A binding site built from helices poses a problem of both shape and chemistry: a binder has to fit against nonpolar side chains while leaving their polar and charged neighbours with partners or water. The UPF0147 protein ENF95_01535 presents such a mixed surface, here to an antibody Fv.

The target sequence is: MDIETIIQALSQIKDDRTVPKNIRASCEECIKDLQNENEELSVRINACISTLDEVSNDPNIPSYTRTQIWNIVSMLEALQHSS

The starting antibody is: VH: QVQLVQSGAEVKKPGSSVKVSCKASGGTSGSNPVSWVRQAPGQGLEWMGWINTLRGITNYAQKFQGRVIITADESSNTAYMELNSLKSEDTAVYYCAKGKVELIDVATIRVILLLDIWGQGTMVTVSS VL: DIVLTQTPLSLPVSLGDQASISCRSSQSLLDSDGDSALHWYLQKPGQSPKLLIYKASNRFSGVPDRFSGSGSGTDFTLKISRVEAEDLGVYFCSQNDLDQPGTFGAGTKLELK

Backbone model:
Amino acid sequence: MDIETIIQALSQIKDDRTVPKNIRASCEECIKDLQNENEELSVRINACISTLDEVSNDPNIPSYTRTQIWNIVSMLEALQHSS
Amino acid sequence: QVQLVQSGAEVKKPGSSVKVSCKASGGTSGSNPVSWVRQAPGQGLEWMGWINTLRGITNYAQKFQGRVIITADESSNTAYMELNSLKSEDTAVYYCAKGKVELIDVATIRVILLLDIWGQGTMVTVSS
Amino acid sequence: DIVLTQTPLSLPVSLGDQASISCRSSQSLLDSDGDSALHWYLQKPGQSPKLLIYKASNRFSGVPDRFSGSGSGTDFTLKISRVEAEDLGVYFCSQNDLDQPGTFGAGTKLELK
């Protein structure tokens, strides 16, 4: 499992019109953070996890989206510990 | 290499509780989900539940809902499984396991946990 | 719950034989990408289970190429091209994800005649 796979997963939420706009925008921000090759991978991953943690606490988040966010966080945590 | 070391064997009376520990060592992360699987003597494997150790989020098999409590202590890299109201049928080896998270379905963002690291097992005997 | 039915439950062999173990799922394990979320574990006598095959046909790291998995949807097969003594034990098929309870088949004991 690699960073491109996680970006593909984030894109599913970003492009899902049933997801509130602020949540979609946060996923897009995570994609940009993960693609920022000027930062070390661990920094990129931590930034994304912080954003997704905040999103998962949004009271308007659909329950299926919260589950997807937690699965993405699990993938990010796995990627961070593979190094 | 990551290793999972479990607490020692226990003998319990019906109606009591047991708490099995599972410590990750060898430079491991505590962030991967930890699963608990049991095996009665001469029987197959039975999934009990898992915990995401960073989030404290649990998922329990329906059979164990209300009797099992899975917890984690991130500072010590240790997960715990507590099984209450023990019966003779709960006599088994209890395993903790963790492993690789894999995306199985991109469209729905479904992930699986491949259990590639297993503890040595903890025998729990429930006898009258 | 998804039920995994393994056949046979006991498979006596001689060393060097080819072995074949079946697993049938009560529901399709096929995902939208055409992969199937079925995995195979081996438990050698006195040991913890070890992962052999994931997603029906992918050998896990360090697993010899005499092990192969096949199948899709509901019907899956694990084959051992030439059984060695270290292959003896109980083989379990399994399915799980992070959102649902996992299940195991009842196991197939590979043992000497």

All structures and outcomes here come from computational prediction and assessment of the interface, not from measurement. Antibody residues carry H: or L: for the heavy or light chain and are numbered sequentially along each; target residues have no prefix. The starting antibody is the current lead at the outset, and each design is built on and compared with the lead of the moment.

The first design, H:V101L in CDR-H3, leaves predicted binding essentially unchanged. Valine rests against Met75 and Ala78, whereas the longer leucine meets Ser74 instead. The extra carbon appears only to relocate the contact, and valine stays.

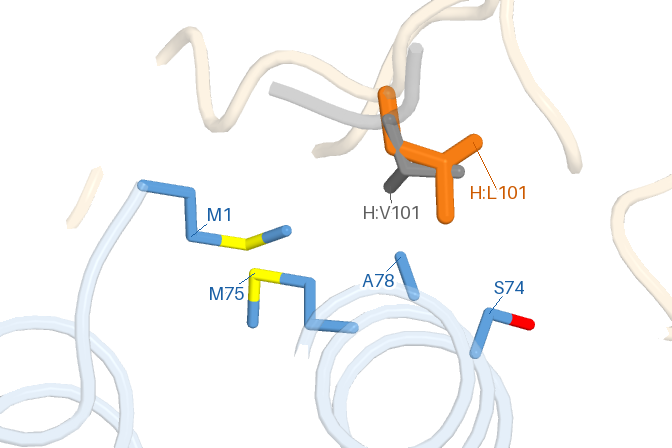
H:V101L beside target Met1, Ser74, Met75 and Ala78, with the old side chain in gray, the new one in orange and target residues in blue. The close-ups each come from a single predicted structure, whose polar contacts are dashed; the discussion ignores those that don't recur across predictions.

Combining H:T58K with H:I109P gives a far poorer predicted binder. H:Thr58 in CDR-H2 has no consistent contact, but H:Ile109 in CDR-H3 nestles among Ala9, Gln12, Ile13, Gln68 and Ile72, and its backbone hydrogen-bonds to Asn71. Proline restricts the backbone and lacks an amide hydrogen, so it could upset this arrangement, although no reliable complex emerges to confirm that.

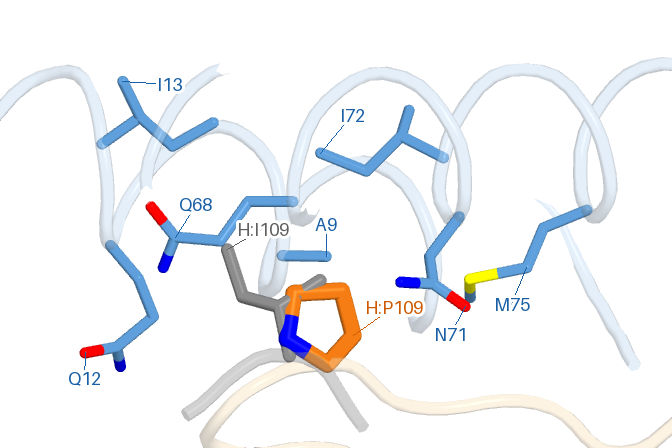
H:I109P among target Ala9, Gln12, Ile13, Gln68, Asn71 and Ile72.

With H:L54Y and H:V101F, predicted binding is greatly reduced. In the current lead, H:Leu54 of CDR-H2 lies against Glu77, and H:Val101 against Met75 and Ala78. Aromatic rings may be too bulky at either spot, but the variant's placement is too uncertain to tell.

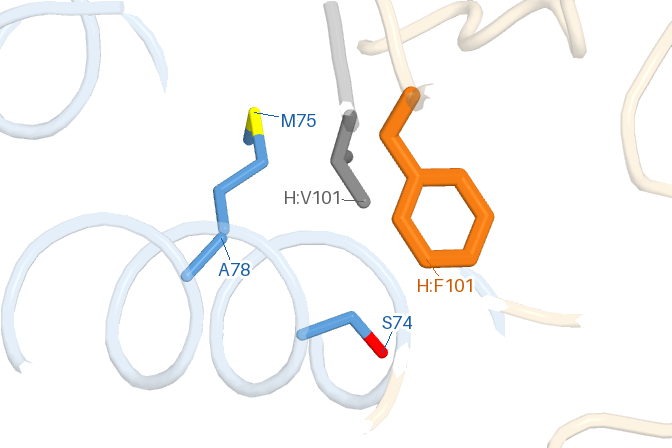
H:V101F near target Ser74, Met75 and Ala78.

The design carrying H:R55G and H:A107P is a much poorer predicted binder. Glycine in CDR-H2 gives up the salt bridge from H:Arg55 to Asp53 and makes a backbone hydrogen bond to Glu77, while proline in CDR-H3 grazes Gln12 as alanine does. The antibody shifts, gaining contacts with Trp70 and Met1 but parting H:Val101 from Met75 and H:Val106 from Gln8 and Gln12. Either the missing charge or a stiffer loop could be responsible.

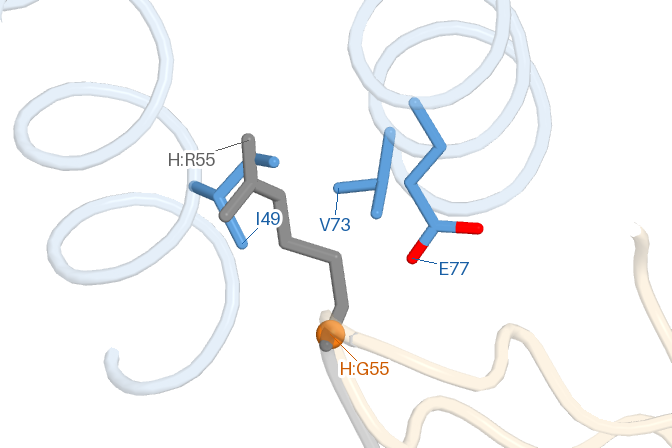
H:R55G with target Ile49, Val73 and Glu77, the earlier antibody overlaid on the new pose.

Pairing H:S29R with H:I109L sharply reduces predicted binding. H:Ser29 in CDR-H1 originally touches His81, and the variant yields no dependable structure. Leucine matches isoleucine in size but branches differently, so the site around H:Ile109 may be selective for shape, though the arginine could equally be at fault.

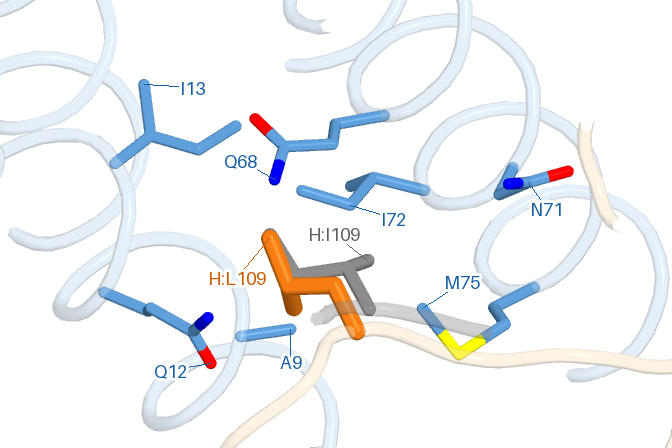
H:I109L among target Ala9, Gln12, Ile13, Gln68, Asn71 and Ile72.

H:S31H together with H:R55F makes a poorer predicted binder. Histidine in CDR-H1 keeps serine's contact with Glu77 and hydrogen-bonds to it in place of His81. Phenylalanine settles against Ser56 and Trp70, but the Asp53 salt bridge disappears, as does the backbone hydrogen bond from H:Thr108 to Gln68. The new packing seemingly fails to repay these polar losses.

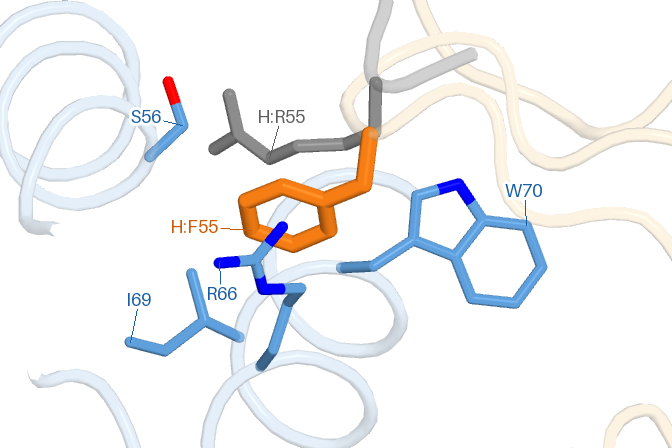
H:R55F with target Ser56, Arg66, Ile69 and Trp70, the earlier antibody overlaid on the new pose.

When H:S31D accompanies L:L98V, predicted binding is greatly reduced. H:Ser31 contacts Glu77 and His81, while L:Leu98 in CDR-L3 only brushes Asn71 and Ser74. An aspartate beside Glu77 could be repelled, but without a trustworthy model of the variant this remains conjecture.

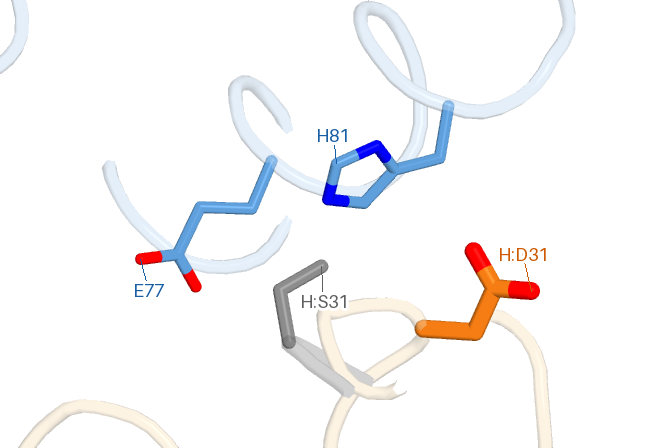
H:S31D near target Glu77 and His81, the variant overlaid on the earlier pose.

H:P33I together with H:V106I makes a better predicted binder. In CDR-H3, H:Ile106 keeps valine's contacts with Gln8 and Gln12 and also reaches Ala9. In CDR-H1, H:Ile33 lightly touches Ser74 where proline has no consistent partner, and nearby H:Gly30 gains a backbone hydrogen bond to His81. Fuller packing, a relaxed loop or both may contribute, and both substitutions enter the current lead.

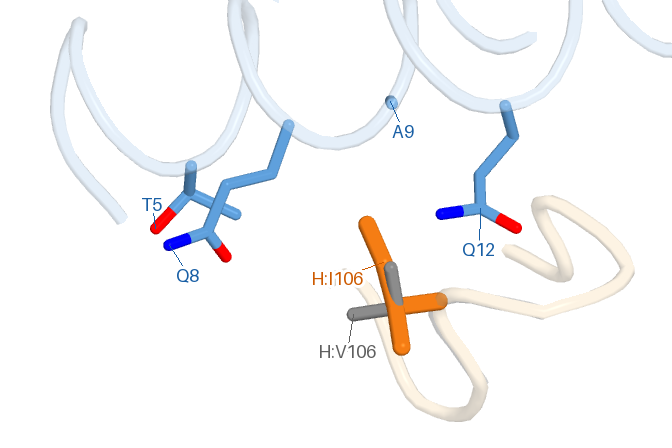
H:V106I beside target Thr5, Gln8, Ala9 and Gln12.

The single substitution H:L54V improves predicted binding and is carried forward. Leucine presses against Glu77, whereas the shorter valine scarcely reaches it. Less contact can plausibly help here, because drawing a hydrocarbon away from a carboxylate leaves room for water or polar partners.

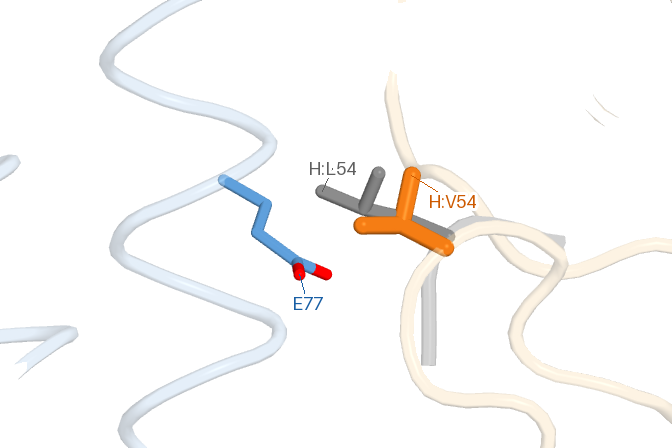
H:L54V next to target Glu77.

With L:L98E, predicted binding is reduced. Leucine's glancing contacts with Asn71 and Ser74 vanish, and glutamate finds no lasting partner. The effect spreads to the heavy chain, where H:Val101 loses Met75, H:Leu103 loses Thr5 and H:Ile106 loses Gln12. This suggests that L:Leu98 helps to position CDR-H3.

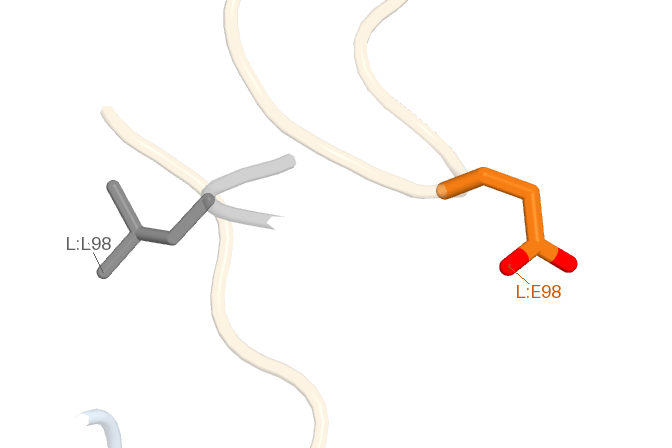
L:L98E with the earlier antibody overlaid on the new pose and no target residue near enough to draw.

Introducing H:S31I and H:V101F produces a far poorer predicted binder. In the current lead, H:Ser31 merely skims Ala78 and His81, while H:Val101 sits against Met75. The variant cannot be placed reliably. Both designs containing H:Phe101 fare this way, which casts suspicion on the ring, though neither tests it alone.

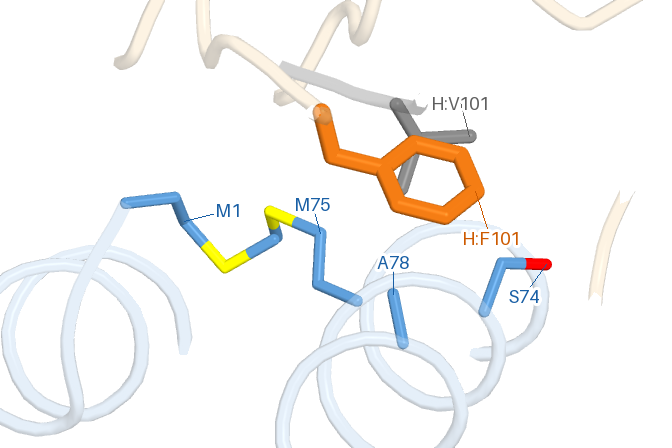
H:V101F with target Met1, Ser74, Met75 and Ala78.

Introducing H:A107K and L:D31Y produces a better predicted binder, which becomes the current lead. Lysine, like alanine, only grazes Gln12, and neither aspartate nor tyrosine at the CDR-L1 position steadily engages the target. The contacts do not explain the gain.

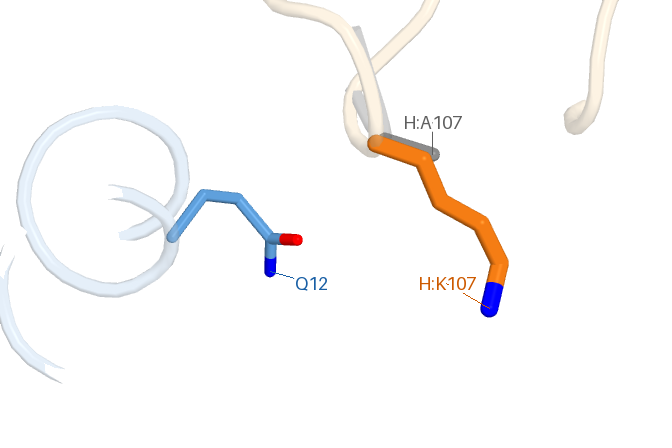
H:A107K beside target Gln12.

For H:N32R with H:I106W, predicted binding is reduced. Arginine in CDR-H1 still lies against Glu77, but trades asparagine's hydrogen bond to it for one to His81, which loses its bond to H:Gly30. Tryptophan retains Gln12 but gives up Gln8 and Ala9, so a larger side chain need not reach more of a helix.

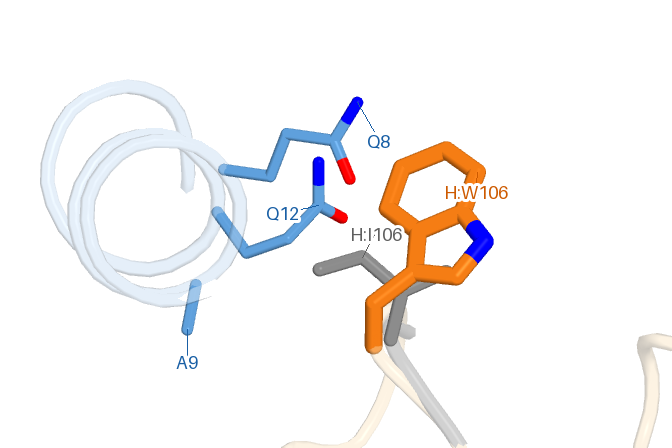
H:I106W alongside target Gln8, Ala9 and Gln12.

The adjacent substitutions H:N32K and H:I33R give a much poorer predicted binder. Lysine likewise moves its hydrogen bond from Glu77 to His81, and arginine turns a faint contact with Ser74 into a hydrogen bond. Despite some added packing elsewhere, H:Gly30 loses His81, H:Leu103 loses Thr5 and H:Ile106 loses Gln12. These long side chains may form their bonds at the expense of the wider fit.

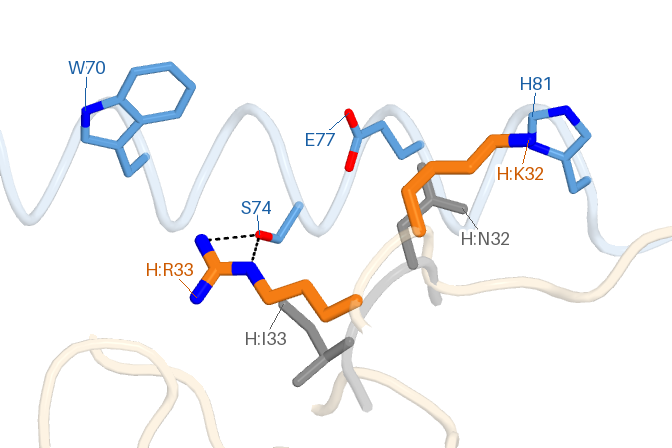
H:N32K and H:I33R with target Trp70, Ser74, Glu77 and His81.

After H:V54I, predicted binding is about the same, so valine remains. Both residues make only marginal contact with Glu77. Since isoleucine is as large as the original leucine, branching close to the backbone may matter more here than size.

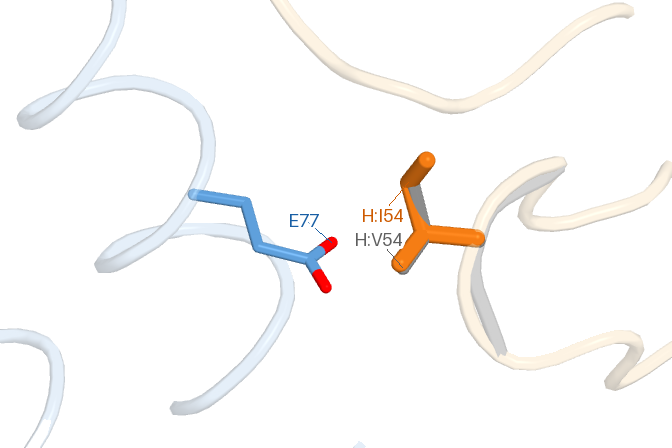
H:V54I next to target Glu77.

A design with H:T28S and H:V111F is a far poorer predicted binder. In CDR-H3, phenylalanine adds Ile72 to valine's contacts with Asn71 and Met75, and neighbouring residues gain some packing. CDR-H1 loosens, however: serine keeps little of threonine's contact with His81, H:Gly30 loses its hydrogen bond, and H:Asn32 no longer packs against Glu77. The missing methyl group or a wedging effect of the ring could account for this.

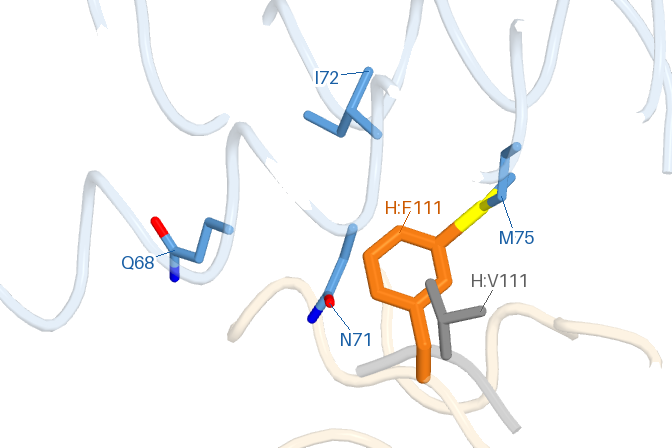
H:V111F among target Gln68, Asn71, Ile72 and Met75.

H:K107H leaves predicted binding essentially unchanged, and lysine is retained. Histidine brushes Gln12 just as lysine does, suggesting that the earlier gain does not depend on lysine specifically.

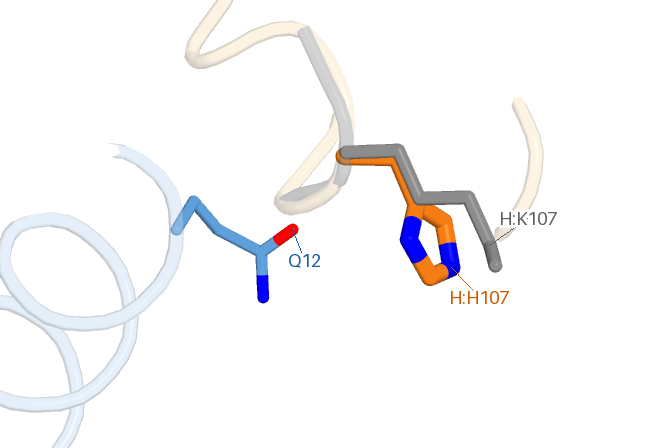
H:K107H beside target Gln12.

The best design overall carries H:P33I, H:L54V, H:V106I, H:A107K and L:D31Y. It is a far better predicted binder than the starting antibody, and its interface is modelled with confidence.

Its sequence is: VH: QVQLVQSGAEVKKPGSSVKVSCKASGGTSGSNIVSWVRQAPGQGLEWMGWINTVRGITNYAQKFQGRVIITADESSNTAYMELNSLKSEDTAVYYCAKGKVELIDIKTIRVILLLDIWGQGTMVTVSS VL: DIVLTQTPLSLPVSLGDQASISCRSSQSLLYSDGDSALHWYLQKPGQSPKLLIYKASNRFSGVPDRFSGSGSGTDFTLKISRVEAEDLGVYFCSQNDLDQPGTFGAGTKLELK

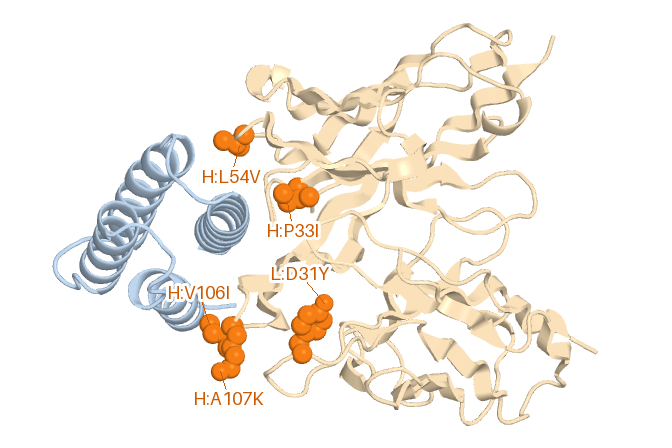
The whole final complex, with the target in pale blue, the antibody in pale orange and side chains that differ from the start as orange spheres.

For this target, the predictions favor a core of aliphatic CDR-H3 side chains. H:Ile109 sits between the helices bearing Ala9 and Ile72, H:Ile106 covers Gln8, Ala9 and Gln12, and H:Val101, H:Leu103 and H:Val111 surround Met75. Hydrogen bonds from the backbone of H:Thr108 to Gln68, and from the H:Ile109 backbone and L:Asp99 to Asn71, accompany this packing, while H:Ile57 rests on Trp70.

Around that core, they favor matched polar partners: a positive H:Arg55 bridging Asp53 and Glu77, the compact amides H:Asn32 and H:Asn52 at Glu77, and H:Thr28 and the H:Gly30 backbone at His81. Valine or isoleucine suits H:54, and leucine is preferred to glutamate at L:98. Judging from paired substitutions, where blame cannot be assigned singly, the predictions also argue against aromatic rings at H:101, H:106 and H:111, long basic side chains at H:32 and H:33, and replacing H:Arg55 or H:Ile109.